The target is pyruvate kinase from Enterobacterales.

Target sequence: MQPWRAFCLGAEKIPSINVSKHRLDVQFDNVEEAIAMSAMYAANHLKGVTAIITMTESGRTALMTSRISSGLPIFAMSRHERTLNLTALYRGVTPVHFDSANDGVAAASEAVNLLRDKGYLMSGDLVIVTQGDVMSTVGSTNTTRILTVE

Starting binder: SLVKKILKILIEGYLEYDFSANEMKDILESAKEKYEGTEAGKELERIFNEAKKYDSKEEIINVLSEKEREQ

Co-folded model of the target and the binder:
Amino acid sequence: MQPWRAFCLGAEKIPSINVSKHRLDVQFDNVEEAIAMSAMYAANHLKGVTAIITMTESGRTALMTSRISSGLPIFAMSRHERTLNLTALYRGVTPVHFDSANDGVAAASEAVNLLRDKGYLMSGDLVIVTQGDVMSTVGSTNTTRILTVE
Amino acid sequence: SLVKKILKILIEGYLEYDFSANEMKDILESAKEKYEGTEAGKELERIFNEAKKYDSKEEIINVLSEKEREQ
């Protein structure tokens, strides 16, 4: 069983004391899993979060977050049609085409603004974004960012 | 067919991104859930039940490829 699956199963079926201990003991094989878990922990524990945005080349982060249910909509944003088609298969995930020359916070803000302009988000919404340092690099998701939609 | 399209998407994702056995099972499980109650969902469930017998990504991709051709 993958560590994040055990983490999710524990959270859903174990009393709160045992869930807290179980979550803290889980170890992940890679950075992407850890980032997905950090995003989902924040989504489940920070009041007022309305959406999760994954900027992803492979769709792995979108898959991981979709399997750890928070009840929130997940937006999988990518320039690659293959990734959009793949993430369309995931529970609670809406694929959105996004291609940007920006990196870091500028790319995150641009993505969030695009979703607002499309009517998916409202100004004032609190959202969680996962991304890498460089938009063009596969397998590089290393950041969980918390933003208020402008 | 819808099932054929879904299996092609998963196979192509595996070839491009080298998904693990568990990742392929997760994606297939999610697809079957999305189409639950339809003929496509019933077929995806049969494929998922066959694929989950294996822990090797090579064996799983072989199952998916065979089922894709059968569609």

All structures and binding outcomes here are computed predictions, with no experiment behind them.

The first mutant is I27Y+E33L, both in binder helix 2. I27 rests against target L63, L86 and Y90, and E33 forms a salt bridge with target R67. Owing to these substitutions, the modelled complex weakens greatly. Y27 lies against target L89 and Y90, L33 makes no lasting contact, and the binder shifts, losing helix 1 contacts. The ring may be too large for the hydrophobic site, though the lost charge pair could also matter.

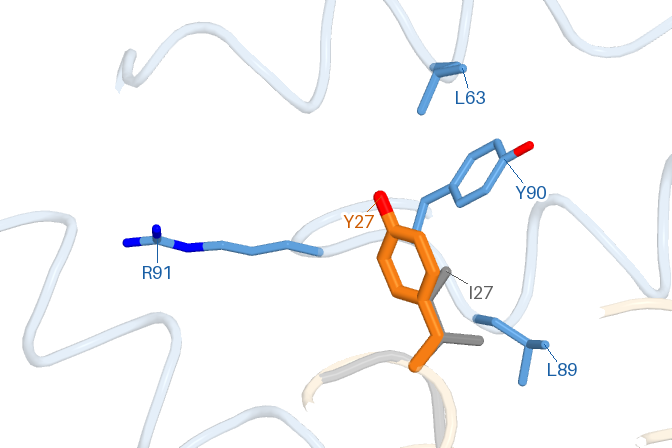
I27Y near target L63, L89 and Y90, with the old side chain gray, the new one orange and target residues blue. Here and below, any dashes link polar atoms that lie close in one sampled model; the text counts only contacts that most of the models share.

Next is E16Y+S30V+N49D. Binder E16 pairs with target R82, S30 hydrogen-bonds to the backbone of target L89 and R91, and N49 is off the interface. If these substitutions are introduced, binding is predicted to weaken. Y16 touches target R82 without a salt bridge, V30 meets target R67 and Y90, and binder D26 leaves target L63. The contacts do not single out a cause.

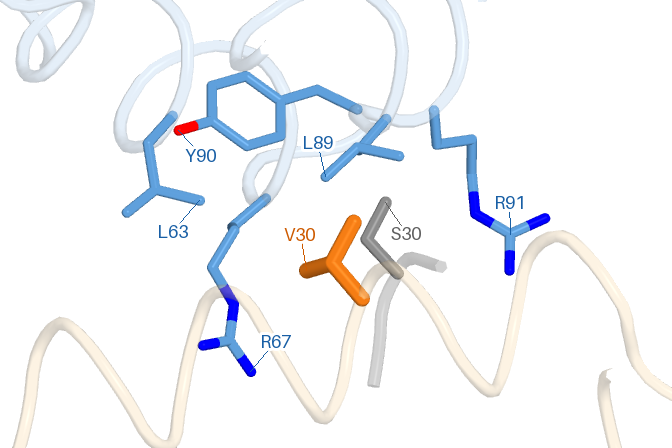
S30V among target L63, R67, L89, Y90 and R91.

N22T+E23V+A31M alters helix 2, where N22 has no steady partner, E23 touches target L63 and pairs with target R60, and A31 touches target L89. What happens to predicted binding is that it goes down. V23 meets target L63 and R67, M31 stays on target L89, and the binder moves, breaking the bonds from its Y17 to target E57 and R60. The missing salt bridge may have held this end in place.

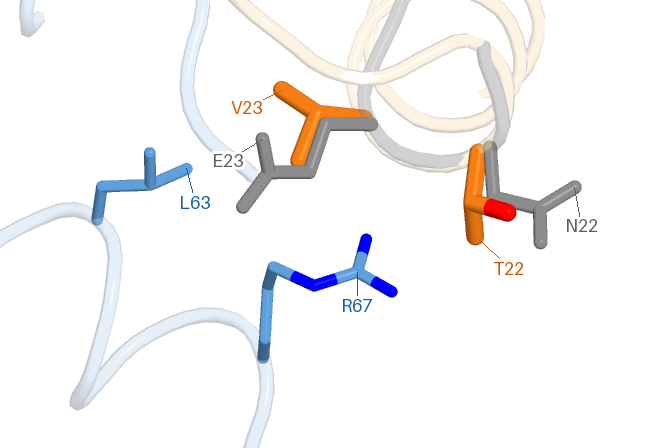
E23V and N22T beside target L63 and R67.

E23K+D26S replaces the binder's partner for target R60 along with D26, which lies against target L63. Owing to this pair, the complex is predicted to weaken sharply. No reliable binding geometry emerges, so new contacts cannot be read. Repulsion between lysine and target R60 is plausible, but the substitutions are not tested separately.

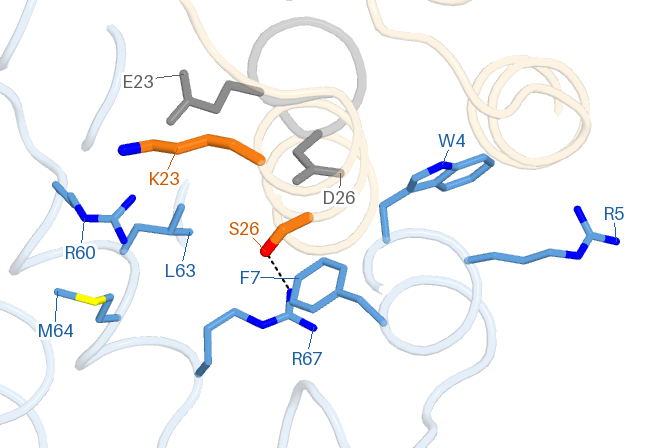
E23K and D26S with target R60, L63, M64 and R67.

N22Q+S30V changes the non-contacting N22 and the serine that bonds to the backbone of target L89 and R91. If both enter the starting binder, binding is expected to improve, and this mutant becomes the running best. Q22 remains free, while V30 settles among target L63, R67 and Y90 and binder L10 reaches target L89. A small hydrophobic side chain probably suits this largely nonpolar patch. The earlier setback with S30V may therefore reflect its companions.

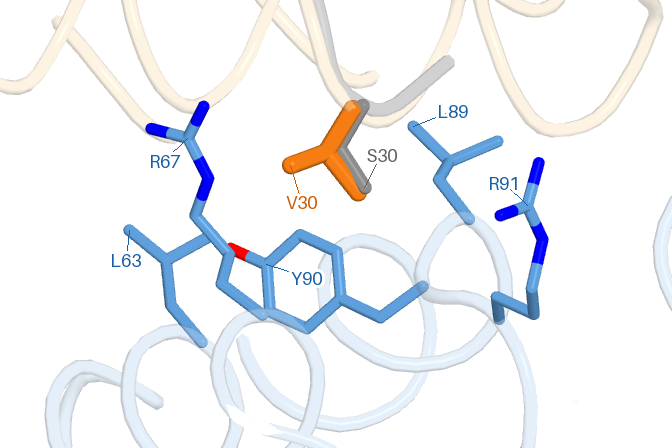
S30V facing target L63, R67 and Y90.

Y17F+D26E makes conservative changes. Binder Y17 hydrogen-bonds to target T83 and the E57 backbone, and D26 now pairs with target R67. What happens to computed binding is that it stays about level, and the running best is kept. F17 loses the hydroxyl bonds but sits against target E57, S58, R82 and T83, and its backbone bonds to target R60. E26 preserves the salt bridge. The new contacts may offset the missing hydroxyl.

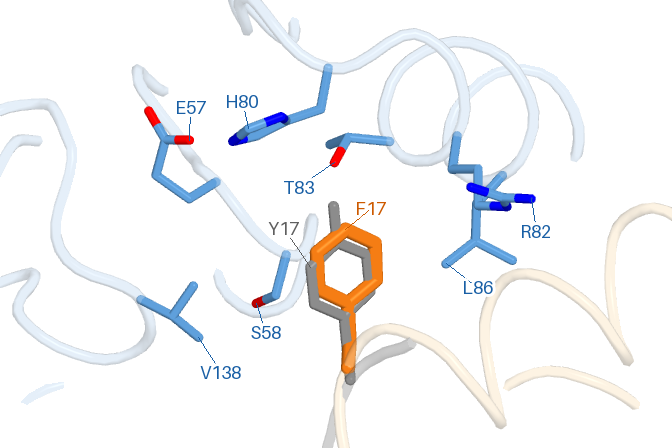
Y17F among target E57, S58, R82 and T83.

In I9T+E39S+K52M, binder I9 starts against target N85, L86 and L89, while E39 and K52 in helix 3 have no steady target partner. Owing to the combination, the predicted complex is much weaker. T9 retains target N85 and L86, but both it and binder L10 lose target L89. Other contacts form, so the interface alone does not explain so large a drop.

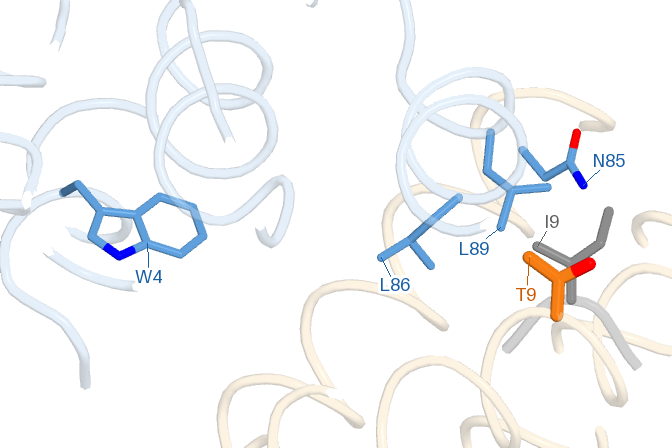
I9T beside target N85, L86 and L89.

E12A+D26S removes two binder acids: E12 grazes target R82, and D26 pairs with target R67. If these substitutions are made, predicted binding falls steeply. A12 still grazes target R82, S26 only brushes target L63 and R67, and binder V30 loses target L63. The lost salt bridge is the likelier cause, since glutamate at 26 keeps it and appears tolerated, whereas both mutants with D26S fare badly.

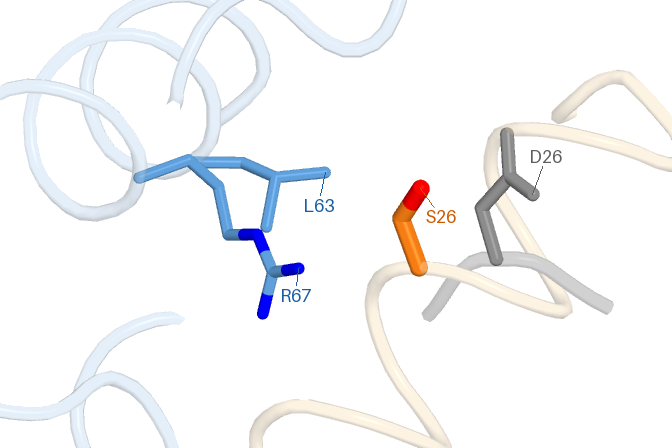
D26S near target L63 and R67.

I9T+E39S again changes the isoleucine on target N85, L86 and L89 and the non-contacting E39, this time leaving binder K52 alone. Predicted binding goes up, making this the running best. T9 touches target N85 and L89, and binder E12 closes on target R82. Threonine may suit the partly polar site beside that asparagine, though E39S could contribute. The comparison isolates K52M as the harmful part of the earlier triple, perhaps through an effect on the binder's own fold.

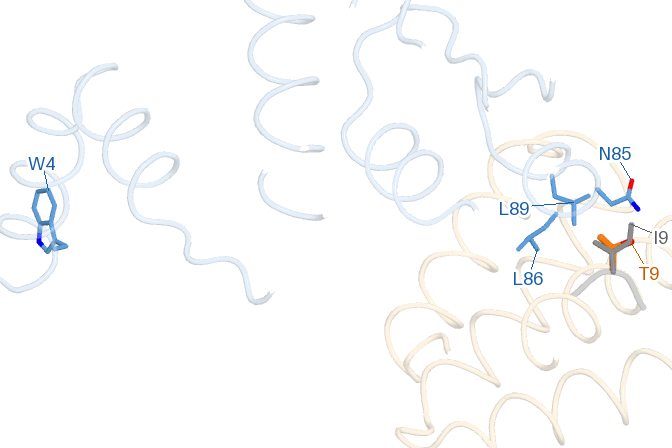
I9T with target N85, L86 and L89.

In E12A+V30F+E33F, binder E12 and E33 currently form salt bridges with target R82 and R91 respectively, and V30 sits among target L63, R67 and Y90. Owing to these changes, the modelled complex weakens markedly. F30 extends to target S66 and R91, but both bridges vanish, F33 finds no steady partner, and binder D26 loses packing against target L63 and R67. Crowding by the ring and loss of charge are both plausible causes.

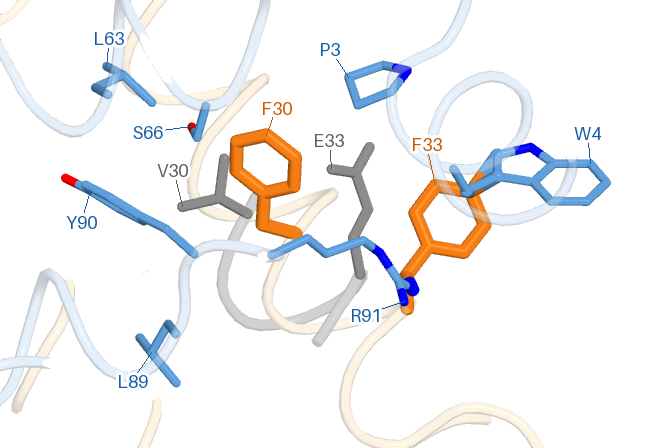
V30F and E33F near target L63, S66, Y90 and R91.

Y17T+F19Y changes the binder's aromatics around the end of helix 1. Y17 bonds to target E57 and T83 and lies against target S58 and R82, while F19 covers target R60 and L86. If the pair is introduced, binding is expected to weaken. Y19 keeps those partners and adds a bond to the target S58 backbone, but T17 hardly reaches the target. Given the tolerance for F17, the missing ring is the likely cost.

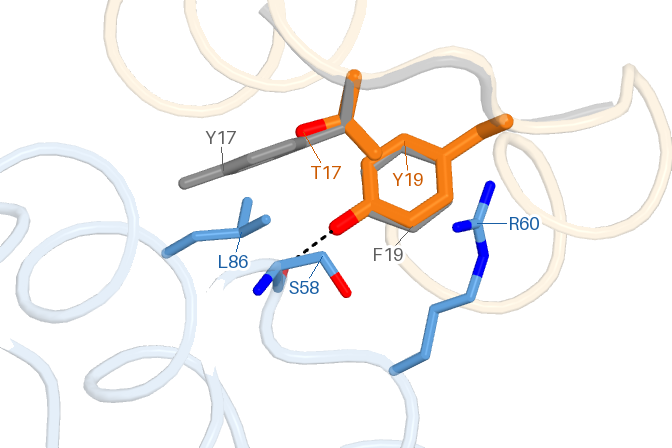
Y17T and F19Y beside target S58, R60 and L86.

Y17H+V30W+Y35M replaces that same Y17, the valine on target L63, R67 and Y90, and Y35, which skims target L89. What happens to predicted binding is that it drops a long way. H17 bonds to the target S58 backbone, W30 reaches target R91, and M35 meets target F7. The binder shifts, taking its I6 and L10 off target L89. As with phenylalanine, bulk at 30 may disturb the fit, though its effect is not isolated.

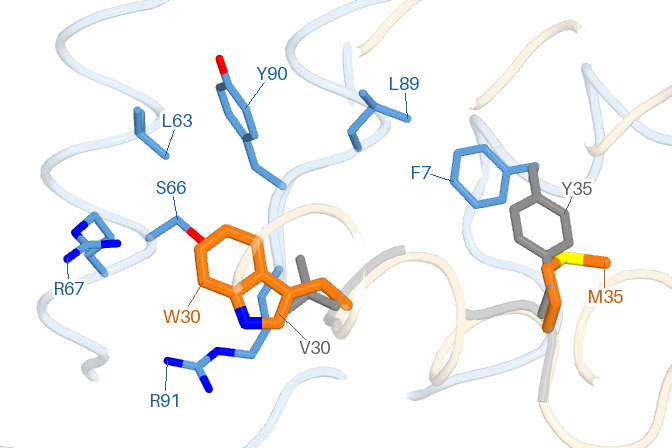
V30W and Y35M with target F7, L63, R67, Y90 and R91.

In E16Y+M24Q+K53R, binder E16 touches target R82, by now without a salt bridge, and M24 and K53 are off the interface. Owing to these substitutions, the predicted complex strengthens, and all three pass into the running best. Y16 lies against target R82, and hydrogen bonds appear from binder Y17 to target R60, V30 to target R91, and K34 to target Y90. An aromatic face can pack well on arginine, but E16Y also appears in an earlier, poorer mutant, so the context or the other substitutions may matter.

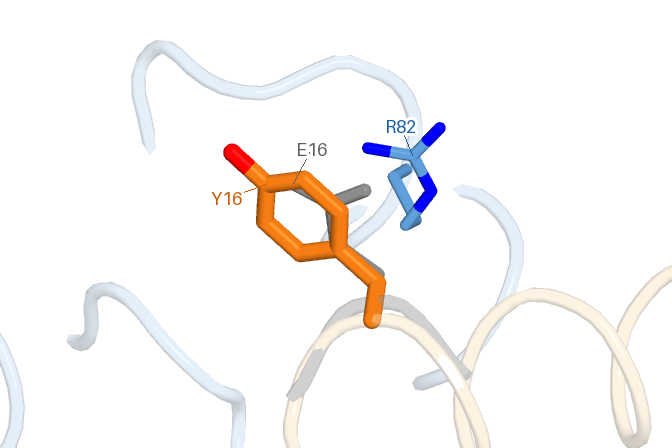
E16Y beside target R82.

N49D+K57P changes residues in binder helices 3 and 4, neither in steady contact with the target. If both are introduced, computed binding weakens greatly. The new residues also stay off the interface, yet binder K34 loses its hold on target Y90, R91 and V93. Proline may distort its helix and unsettle the fold. N49D is also suspect, as both mutants carrying it lose ground.

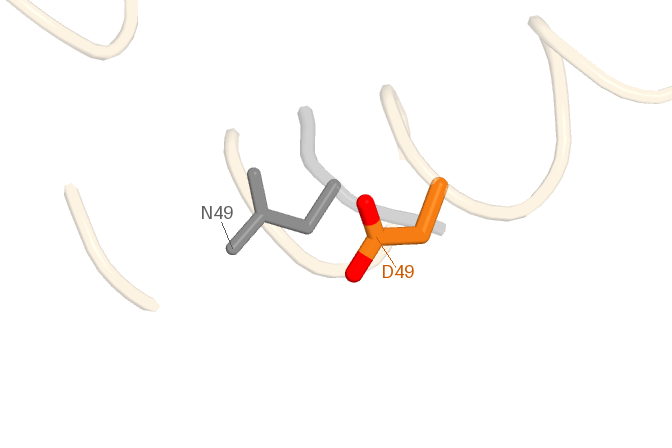
N49D, with no target residue close enough to draw.

T9I+Y16E+V30S restores three starting residues. T9 touches target N85 and L89, Y16 touches target R82, and V30 contacts target L63, S66, R67, Y90 and R91. What happens to modelled binding is that it declines. I9 adds target L86 and E16 stays on target R82, but S30 keeps only target Y90, and binder E33 loses its bridge to target R91. Thinner packing at 30 seems the likeliest reason.

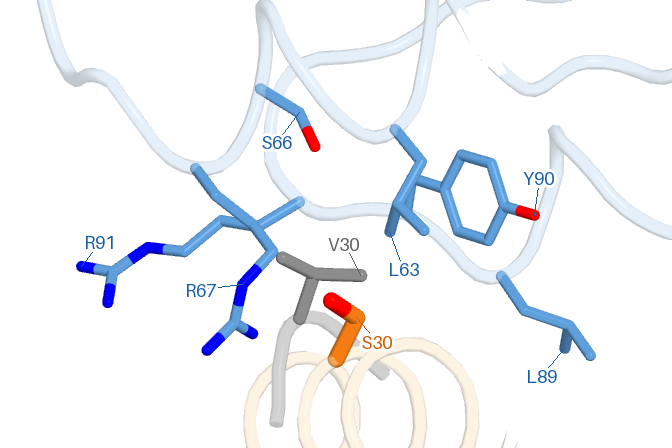
V30S among target L63, S66, R67, Y90 and R91.

T9I+G13S changes the threonine on target N85 and L89 and a glycine that just brushes target R82 and L86. Owing to the pair, the complex is expected to weaken. Both new residues touch target L86, while in helix 2 D26 loses target L63 and I27 loses target Y90. Added bulk under helix 1 may loosen its neighbour, and either substitution could be responsible.

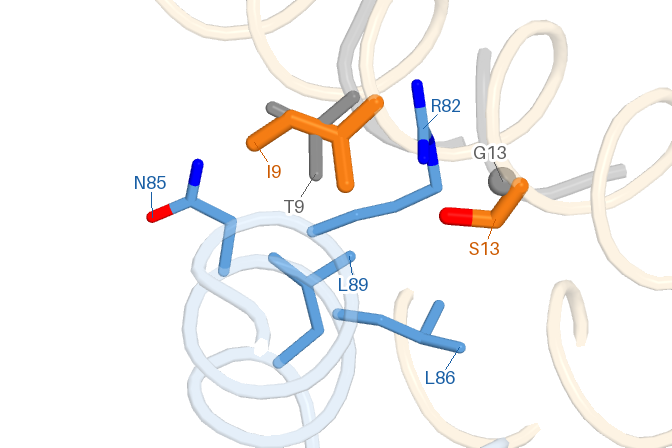
T9I and G13S near target R82, N85, L86 and L89.

I27V+V30M+K34V alters the binding face of helix 2. I27 and V30 share target L63 and Y90, and K34 hydrogen-bonds to the backbone of target A88, Y90 and V93. If these substitutions are introduced, predicted binding becomes far weaker. The binder has no dependable placement from which to read contacts. Valine cannot make the side-chain hydrogen bonds of lysine, which may compound a poorer hydrophobic fit.

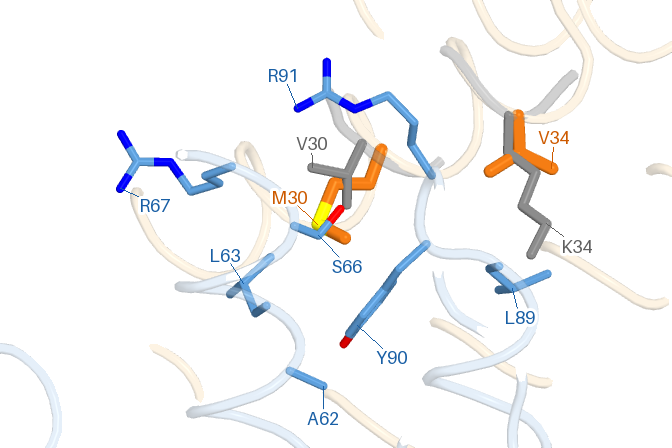
V30M and K34V with target L63, R67, L89, Y90 and R91.

The overall best carries I9T+E16Y+N22Q+M24Q+S30V+E39S+K53R. Its interface is modelled with confidence, and its predicted binding is far better than that of the starting binder.

Final binder: SLVKKILKTLIEGYLYYDFSAQEQKDILEVAKEKYEGTSAGKELERIFNEAKRYDSKEEIINVLSEKEREQ

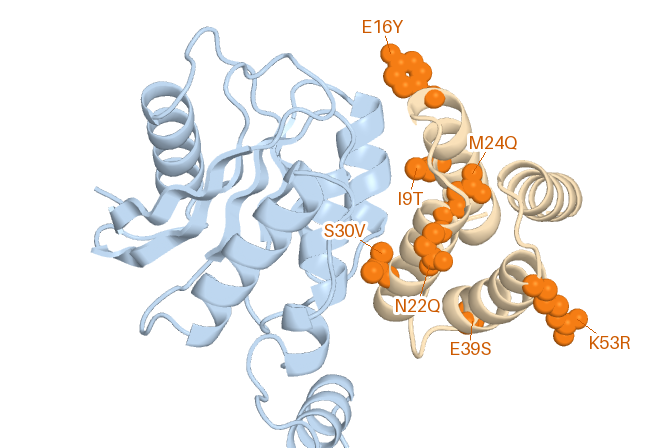
The final complex, with the target pale blue, the binder pale orange and side chains that differ from the start as orange spheres.

The predictions favor compact hydrophobic side chains at the centre of the interface: binder I27 and V30 on target L63 and Y90, and binder I6 and L10 on target L89, with T9 and G13 keeping helix 1 slim. They favor aromatics at binder 16, 17 and 19, against target S58, R60, R82 and L86, and at 17 the six-membered ring seems to matter more than the hydroxyl. Acids at binder 23, 26 and 33 match target R60, R67 and R91, while binder K34 reaches the target backbone at A88, Y90 and V93.

The predictions disfavor large rings at binder 27 or 30, loss of those acids or of K34, and threonine or histidine at 17, although these lessons all come from combined substitutions. Positions away from the target also need care: binder K52M and N49D+K57P each carry a large predicted cost without making any steady target contact.